Substitutions in a nanobody against a Telluria group response regulator

Target response regulator: METKSPWIAVVDDDAAICRALVRLLRSAGLSARAFPGGAAFLQAISEQHPCCVILDVHMPELTGLDVQARLATLAPEMGVILISGHPKPQEQFRALHQLPLAYLQKPVNDQLLLDAIAQVYPQGLLS

Starting nanobody (both chains are numbered sequentially): DVQLQASGGGSVQAGGSLRLSCVASQNFSENFQMGWYRQVPGSQRERVALILSQYSDYAGSVEGRFTISRDNAKNSIYLQMNNLKPEDSAVYYCRAGLGRDYWGQGTQVTVSS

This is the structural model for those sequences.
Amino acid sequence: METKSPWIAVVDDDAAICRALVRLLRSAGLSARAFPGGAAFLQAISEQHPCCVILDVHMPELTGLDVQARLATLAPEMGVILISGHPKPQEQFRALHQLPLAYLQKPVNDQLLLDAIAQVYPQGLLS
Amino acid sequence: DVQLQASGGGSVQAGGSLRLSCVASQNFSENFQMGWYRQVPGSQRERVALILSQYSDYAGSVEGRFTISRDNAKNSIYLQMNNLKPEDSAVYYCRAGLGRDYWGQGTQVTVSS
Repeated sequence: METKSPWIAVVDDDAAICRALVRLLRSAGLSARAFPGGAAFLQAISEQHPCCVILDVHMPELTGLDVQARLATLAPEMGVILISGHPKPQEQFRALHQLPLAYLQKPVNDQLLLDAIAQVYPQGLLS
Repeated sequence: DVQLQASGGGSVQAGGSLRLSCVASQNFSENFQMGWYRQVPGSQRERVALILSQYSDYAGSVEGRFTISRDNAKNSIYLQMNNLKPEDSAVYYCRAGLGRDYWGQGTQVTVSS
């Protein structure tokens, strides 16, 4: 078994968004797994880290900003791409320990998402 | 293709100031990270300052002395460097977060003691 295959996490409580984004990523040749919320995602990464997470800001229990703050200590090397229904981040953005790679407005533009992922994907897969 | 032009480097005595500029050939979304990195020969490039929308983050060694800013009308980011120290000597590069390695041409900063 390979010790490390890069993969992308999609974290959103909207199952339709998770399905659409995983389909997009897989059609681009990327390995992707979806999670219905921040708690499920944080539990899963204790075993294996994705290289990047696409993270919905507005989720029940743990917001995307809450998750990113925890990732700053748990996995600071992981790229974070925030997605949101709001066009611009708000005051809570200042609570982050490091800036995300991008903040993208829903509905998520396919090429902008793939461009943001290419910043961290080690294989140069997006061409 | 996107082209980046970095400028503003030069030689200055310790305690001096310089302002670096990076101009892009086309608009970047302010929702993508941009920033400045620096490199001394034989080392990896290191983060100096990042900006995303109106928020910025700095390496600890430059915090309080350097300020990153963005002018969307001019497709530019800037790095104001105050109270320069000899250890700030490096080639400075700008980066645009469009998912490719859009490193600008570097600009040399040399700080003499």

The structures and effects described here are computed predictions, plausible but not verified by measurement.

1. In the binder, Phe28 of CDR1 has no stable contact, while Ser53 of CDR2 rests against target Pro89. Does binding survive F28I+S53L intact? Prediction: Yes, and it improves, so this candidate becomes the parent for the next. Ile28 also finds no partner, but Leu53 reaches target Tyr103 as well as Pro89. The added nonpolar contact is a plausible cause, although the two substitutions are not tested separately.

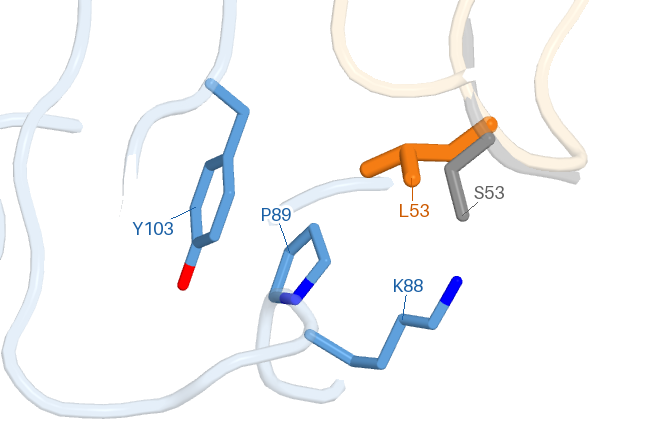
S53L near target Lys88, Pro89 and Tyr103, with the old side chain gray, the new one orange and target residues blue. Each close-up shows one of several predicted models, with close polar atoms joined by dashes; the description keeps to bonds found in a majority of the models.

2. Binder Gly99, in CDR3, has no lasting contact in this parent. Is G99R a gain-of-affinity substitution? Prediction: No, affinity is about unchanged, and the parent stays. Arg99 lies against target Ala118, which offers no partner for its charge.

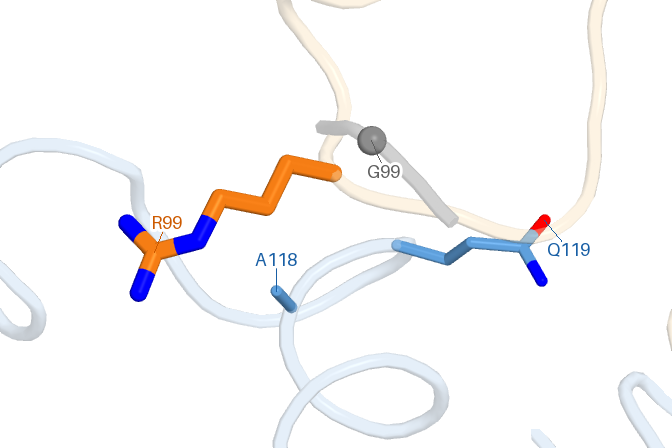
G99R near target Ala118 and Gln119.

3. Binder Asp101, also in CDR3, only grazes target Gln123. What happens to binding if we go with D101G? Prediction: It improves, and the substitution is kept. Gly101 makes no stable contact itself, but binder Gly99 gains a backbone hydrogen bond to target Asp115. Glycine's flexibility may let the loop settle against the target.

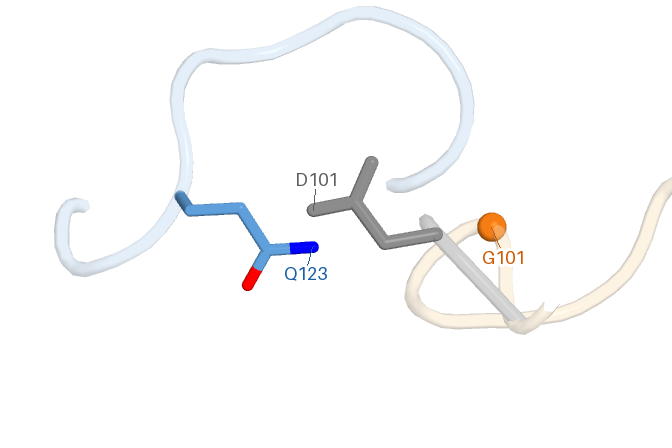
D101G near target Gln123.

4. Binder Gly99 now hydrogen-bonds, backbone to backbone, with target Asp115 and Gln119. Is G99R a gain, a loss or neutral for binding in this parent? Prediction: Loss. Arg99 holds no stable contact, and binder Leu98 comes away from target Asp115. This loop arrangement probably depends on glycine, which would explain why the same substitution costs little in the earlier parent.

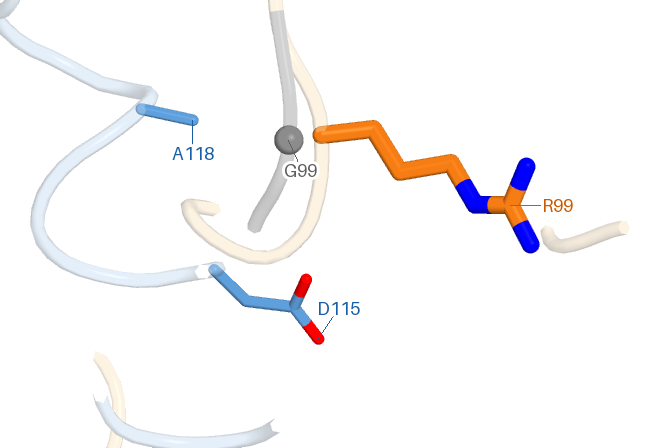
G99R near target Asp115 and Ala118.

5. Binder Leu52, in CDR2, sits against target Phe93 and Pro100. Suppose we introduce L52V: what happens to binding? Prediction: Binding decreases. Val52 touches target Leu99 and Pro100 but misses Phe93. Target Asp115 gains contact with binder Phe32 and loses its bond to binder Gly99. Valine, one carbon shorter, seems unable to reach the aromatic ring.

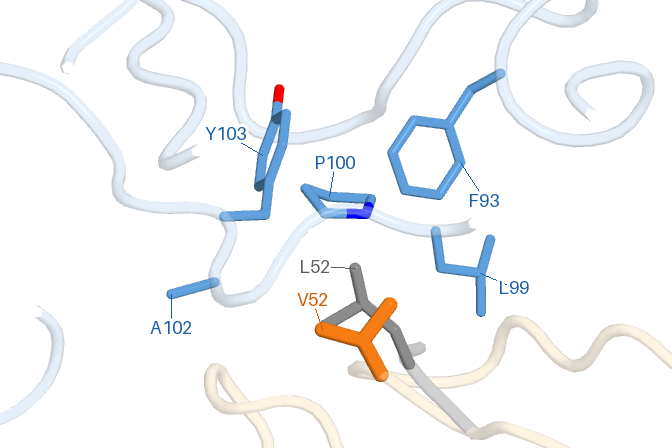
L52V near target Phe93, Leu99 and Pro100.

6. Binder Phe32, in CDR1, contacts target Ala102, Leu104, Leu112 and Ala116. Binder Leu53 meets target Pro89 and Tyr103, and binder Gly99 has its two backbone bonds. Would F32Y+L53M+G99R bind more weakly than the parent, or more strongly? Prediction: More weakly, most likely. Tyr32 retains only target Leu112, hydrogen-bonding to its backbone; Met53 adds target Lys88; Arg99 loses both bonds. A hydroxyl may suit the nonpolar patch poorly, but G99R alone is already unfavorable here.

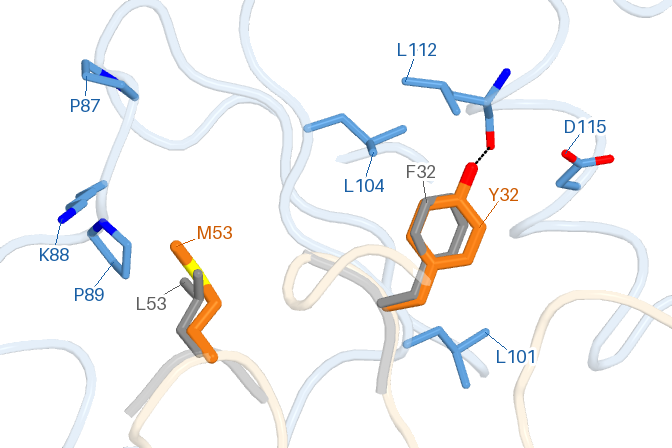
F32Y+L53M near target Lys88, Pro89, Leu104 and Leu112.

7. Binder Asp57, in CDR2, leans on target Leu99. Does binding survive D57E intact? Prediction: Yes, at about the same level, and the parent stays. The longer Glu57 adds contact with target Gln98 and a hydrogen bond to the Leu99 backbone. Binder Gly99 loses its bond to target Asp115, perhaps offsetting these additions.

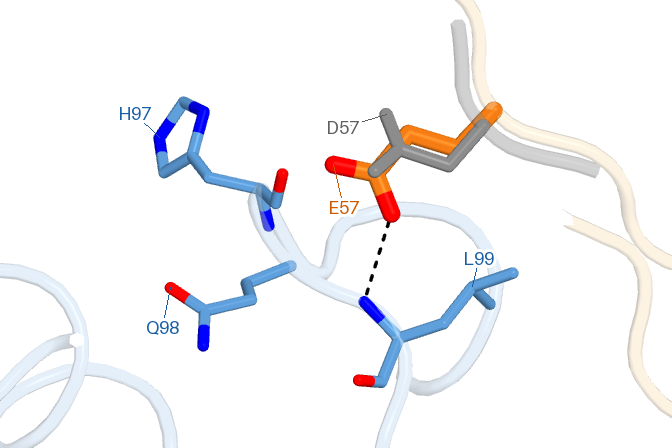
D57E near target His97, Gln98 and Leu99.

8. Binder Asn31, in CDR1, pairs backbone to backbone with target Tyr103, a strand residue, and its side chain bonds to that backbone too. Is N31K a gain-of-affinity substitution? Prediction: No, it reduces affinity. Lys31 keeps only the backbone pairing, and binder Leu98 and Gly99 lose target Asp115. Asparagine's short amide probably fits the strand edge in a way lysine cannot.

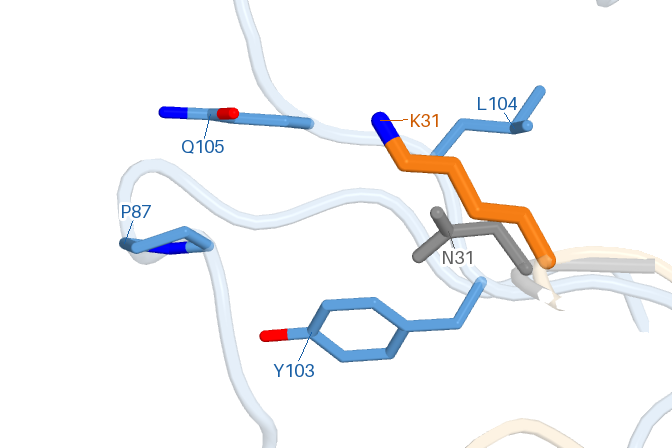
N31K near target Tyr103, Leu104 and Gln105.

9. The parent retains Asn31 and both kinds of bond to target Tyr103. What happens to binding if we go with N31L? Prediction: Binding gets much weaker. Leucine is similar in size but cannot make the side-chain bond, again suggesting that the amide matters. Other contacts rearrange, with binder Phe32, Tyr55 and Arg95 losing target Leu104, Arg94 and Gln119, respectively.

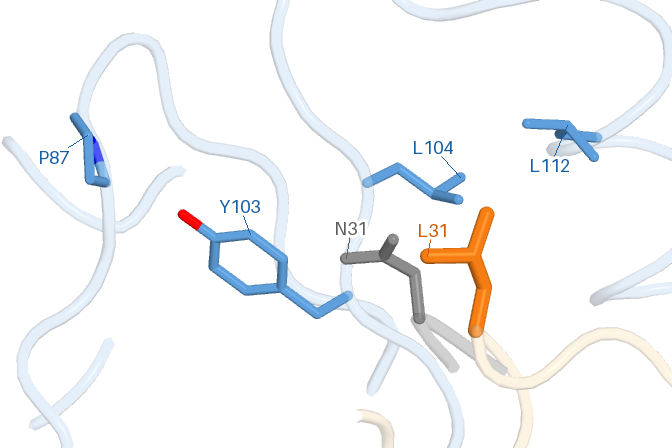
N31L near target Tyr103, Leu104 and Leu112.

10. Binder Tyr55, in CDR2, lies along target Pro89, Phe93 and Arg94 on a helix. Is Y55Q a gain, a loss or neutral for binding? Prediction: Neutral, so tyrosine stays. Gln55 touches target Gln92 and Phe93 and hydrogen-bonds to the Glu91 and Phe93 backbones, while binder Gly99 loses its bond to target Asp115. Polar contacts apparently make up for the missing ring.

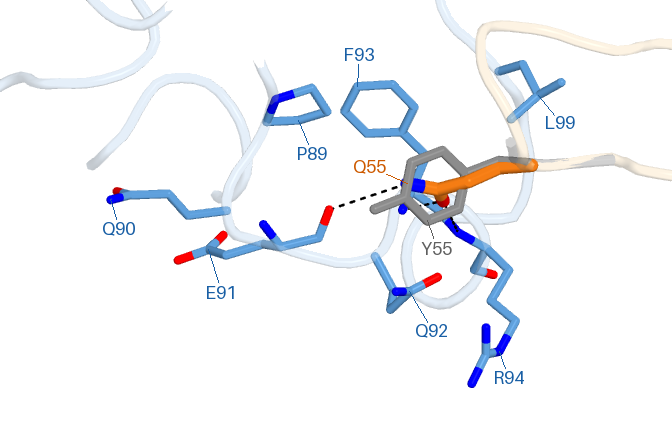
Y55Q near target Pro89, Glu91, Gln92, Phe93 and Arg94.

11. Binder Leu53 covers target Pro89 and Tyr103, Ser56 of CDR2 brushes target Leu99, and Arg95 of CDR3 bonds to the backbone of target Gln119. If we introduce L53V+S56W+R95T, what happens to binding? Prediction: Binding decreases sharply. Val53 keeps only target Pro89, Trp56 still hardly touches the target, and Thr95 loses the bond. The binder shifts, giving up its Asn31 side-chain bond and its CDR3 contacts with target Asp115. No single substitution can be blamed.

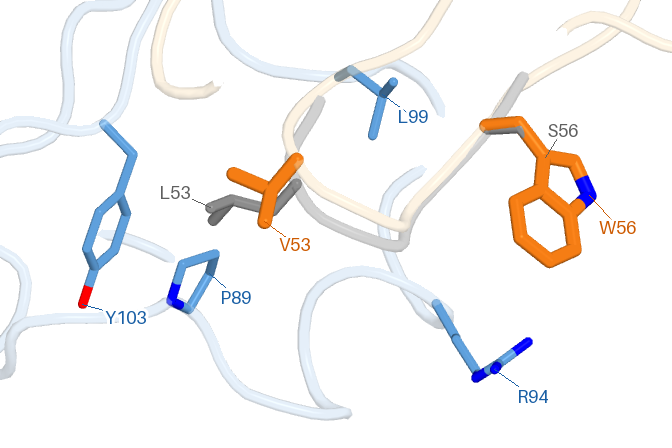
L53V+S56W near target Pro89, Leu99 and Tyr103.

12. Binder Gln33, in CDR1, hydrogen-bonds to the backbone of target Leu99 and Pro100 and pairs with and rests against Leu101. In CDR3, the Gly97 backbone bonds to target Gln119. Would Q33I+G97Q bind more weakly than the parent, or more strongly? Prediction: Far more weakly, most likely. The binder cannot be placed reliably, so its new contacts are unknown. Removing the Gln33 amide or crowding position 97 could each contribute.

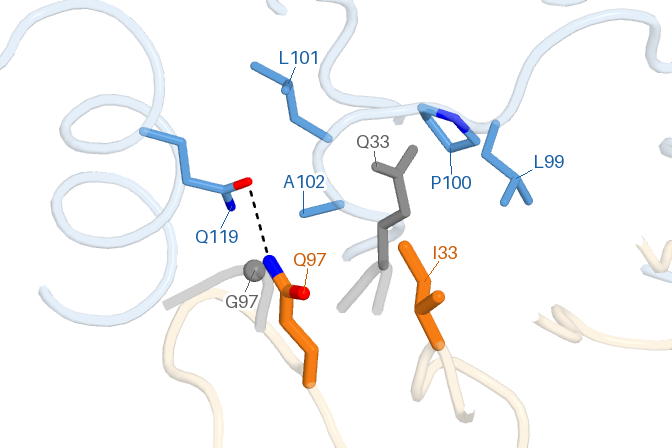
Q33I+G97Q near target Leu99, Pro100, Leu101 and Gln119.

13. Binder Leu53 still spans target Pro89 and Tyr103, and binder Gly99 bonds to target Asp115 and Gln119. Does binding survive L53A+G99N intact? Prediction: No, it weakens greatly. Ala53 merely skims target Gln90, Asn99 skims target Gln119, and binder Leu98 leaves target Asp115. Loosening two separate parts of the interface at once may explain the size of the loss.

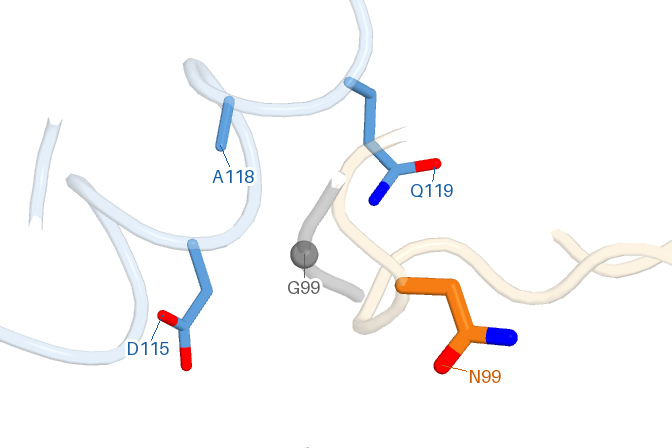
G99N near target Asp115, Ala118 and Gln119.

14. Binder Phe32 occupies the nonpolar patch around target Leu112, while binder Asp57 and Leu98 touch target Leu99 and Asp115, respectively. Is F32I+D57E+L98G a gain-of-affinity combination? Prediction: Yes, affinity improves, and all three are carried forward. Ile32 contacts target Leu112, Asp115 and Ala116; Glu57 adds target Gln98 and a bond to the Leu99 backbone; Gly98 grazes target Leu101. Binder Arg95 and Gly99 lose bonds to target Gln119 and Asp115. D57E alone is neutral, so the other substitutions probably contribute, but the contacts do not show how.

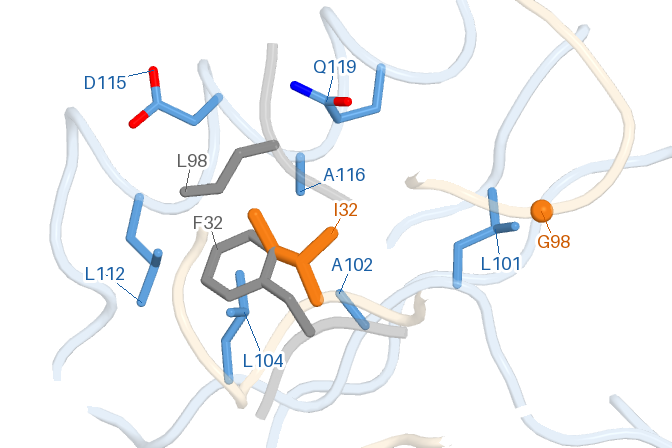
F32I+L98G near target Leu101, Leu112, Asp115 and Ala116.

15. Binder Ser29, in CDR1, scarcely reaches target Leu112. Binder Leu52 contacts target Phe93, Pro100 and Ala102, and its neighbor Leu53 contacts target Pro89 and Tyr103. What happens to binding if we go with S29D+L52W+L53Q? Prediction: Binding gets much weaker. No trustworthy arrangement of the complex emerges. Tryptophan may be too bulky and glutamine too polar for this surface, though the added aspartate cannot be ruled out.

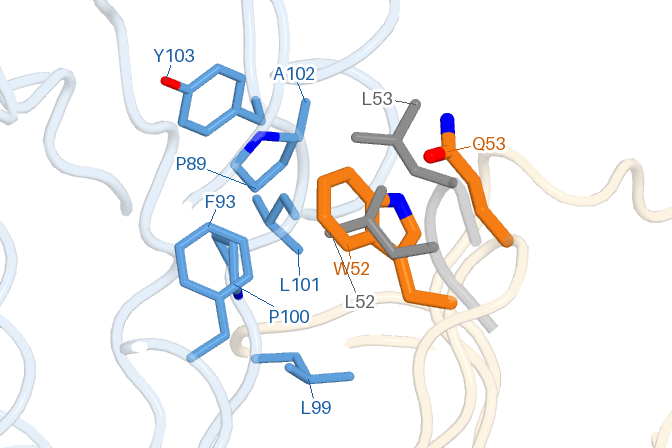
L52W+L53Q near target Pro89, Phe93, Pro100 and Tyr103.

16. Binder Gln54, in CDR2, has no regular partner on the target. Suppose we introduce Q54D: what happens to binding? Prediction: Binding stays about level, and the parent is retained. Asp54 has no partner either, which probably explains why the new charge matters little.

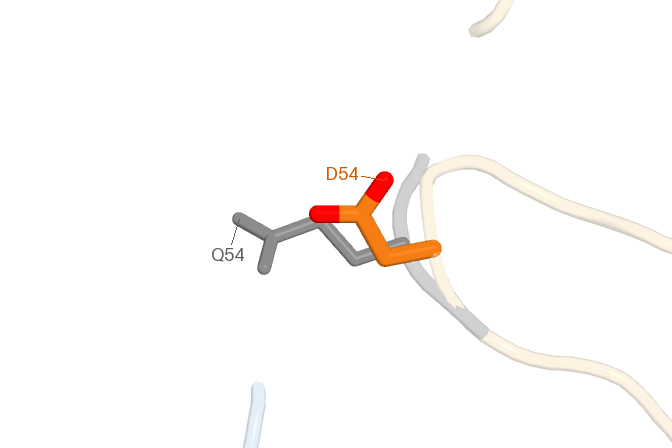
Q54D, with no target residue close enough to be drawn.

17. Binder Gln33 bonds to the target loop from Leu99 to Leu101, binder Glu57 engages target Gln98 and Leu99, and binder Gly97 lightly touches target Leu101, Gln119 and Val120. Would Q33I+E57W+G97R bind more weakly than the parent, or more strongly? Prediction: More weakly, most likely. Ile33 keeps the backbone pairing, and both it and Trp57 touch target Leu99, but the side-chain hydrogen bonds at both positions vanish. Binder Arg97 and Arg100 meet target Leu101 and Gln123, respectively. The added packing seems a poor exchange for those bonds.

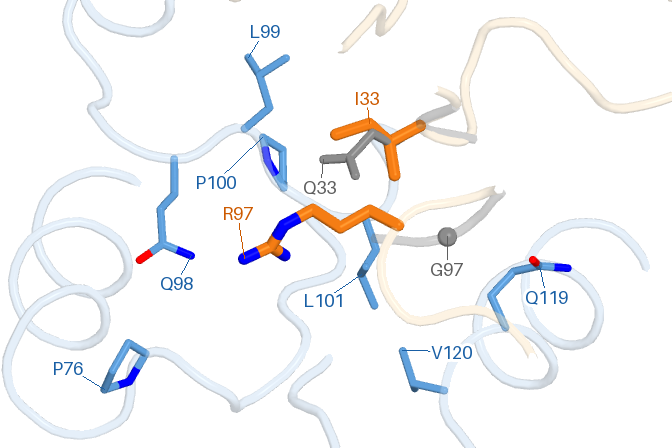
Q33I+G97R near target Leu99, Pro100, Leu101 and Gln119.

18. Binder Ile32 lies against target Leu112, Asp115 and Ala116, while binder Gln54 and Gly99 lack stable contacts. Is I32V+Q54D+G99R a gain, a loss or neutral for binding? Prediction: Gain, making this candidate the parent. Val32 contacts target Ala116, Gln119 and Val120, Asp54 stays free, and Arg99 forms a salt bridge with target Glu77. Binder Asp1 gains a hydrogen bond to target Gln123, and binder Asn27 and Ser29 bond to target Gln119. Binder Tyr55 leaves target Pro89, and binder Glu57 loses its hydrogen bond. Arginine may fit now because it finds a charged partner and displaces no glycine bonds, but its effect is not isolated.

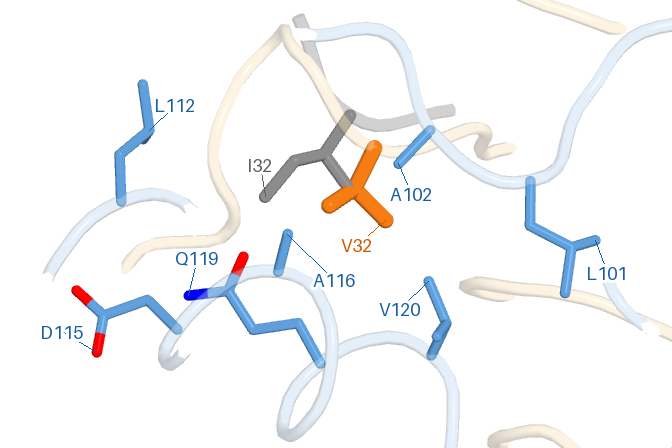
I32V near target Leu112, Ala116, Gln119 and Val120.

19. Binder Asn31 bonds to target Tyr103 and touches Leu104. Binder Val32 meets target Ala116, Gln119 and Val120, and binder Gly101 skims target Val120 and Pro122. Does binding survive N31Y+V32I+G101F intact? Prediction: No, it weakens greatly. Tyr31 pairs with and rests against target Tyr103 but lacks the side-chain bond, Ile32 keeps only target Ala116, and Phe101 reaches target Leu125. The binder shifts, losing its Arg99 salt bridge and hydrogen bonds from its Asp1 and Tyr102. The missing amide at 31 is a likely contributor, given the single substitutions there.

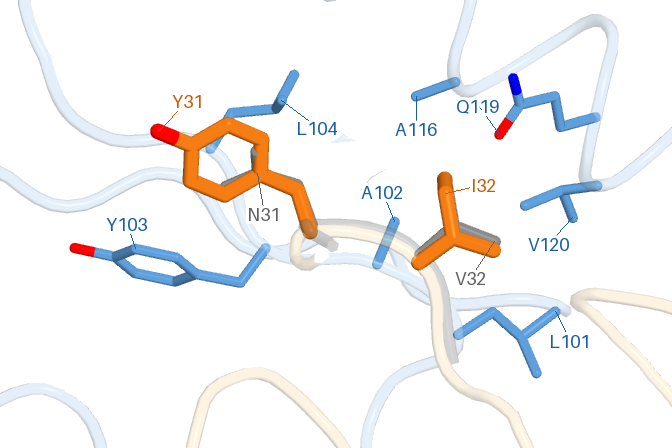
N31Y+V32I near target Tyr103, Leu104, Ala116 and Val120.

Candidate 18 is the best design overall and is predicted to bind far better than the starting nanobody. It carries F28I+F32V+S53L+Q54D+D57E+L98G+G99R+D101G.

Final sequence: DVQLQASGGGSVQAGGSLRLSCVASQNISENVQMGWYRQVPGSQRERVALILLDYSEYAGSVEGRFTISRDNAKNSIYLQMNNLKPEDSAVYYCRAGGRRGYWGQGTQVTVSS

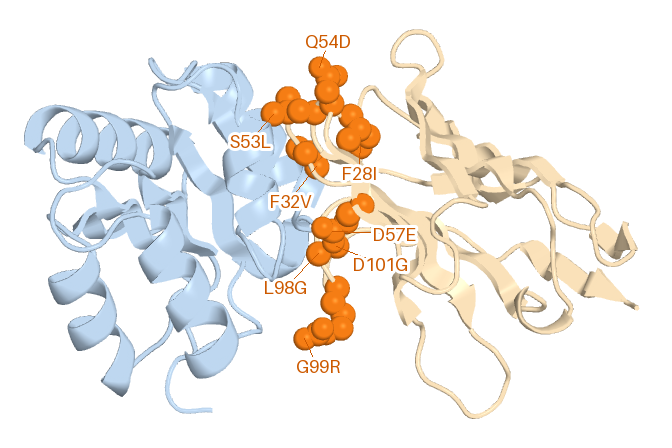
The final complex, with the target pale blue, the binder pale orange and side chains that differ from the start as orange spheres.

The predictions favor a binder that hydrogen-bonds to the target backbone from Leu99 to Tyr103 and covers the nonpolar surfaces beside it. In CDR1, that means amides at 31 and 33, with a modest hydrophobic residue such as valine or isoleucine at 32. The evidence is firmest for Asn31, since Gln33 is replaced only in combinations. In CDR2, leucines at 52 and 53 suit the surface around target Phe93, Pro100 and Tyr103. Binder position 55 accepts tyrosine or glutamine, 57 accepts either acidic residue, and 54 appears to matter little.

In CDR3, the predictions favor glycine at 101 and, less certainly, at 97 and 98. Position 99 depends on its surroundings: glycine is preferred while its backbone bonds to the target, whereas arginine fits in the design where it reaches target Glu77. The changes to avoid are removing the amides at 31 and 33, shrinking either of those CDR2 leucines and, more tentatively, replacing them with bulky or polar residues.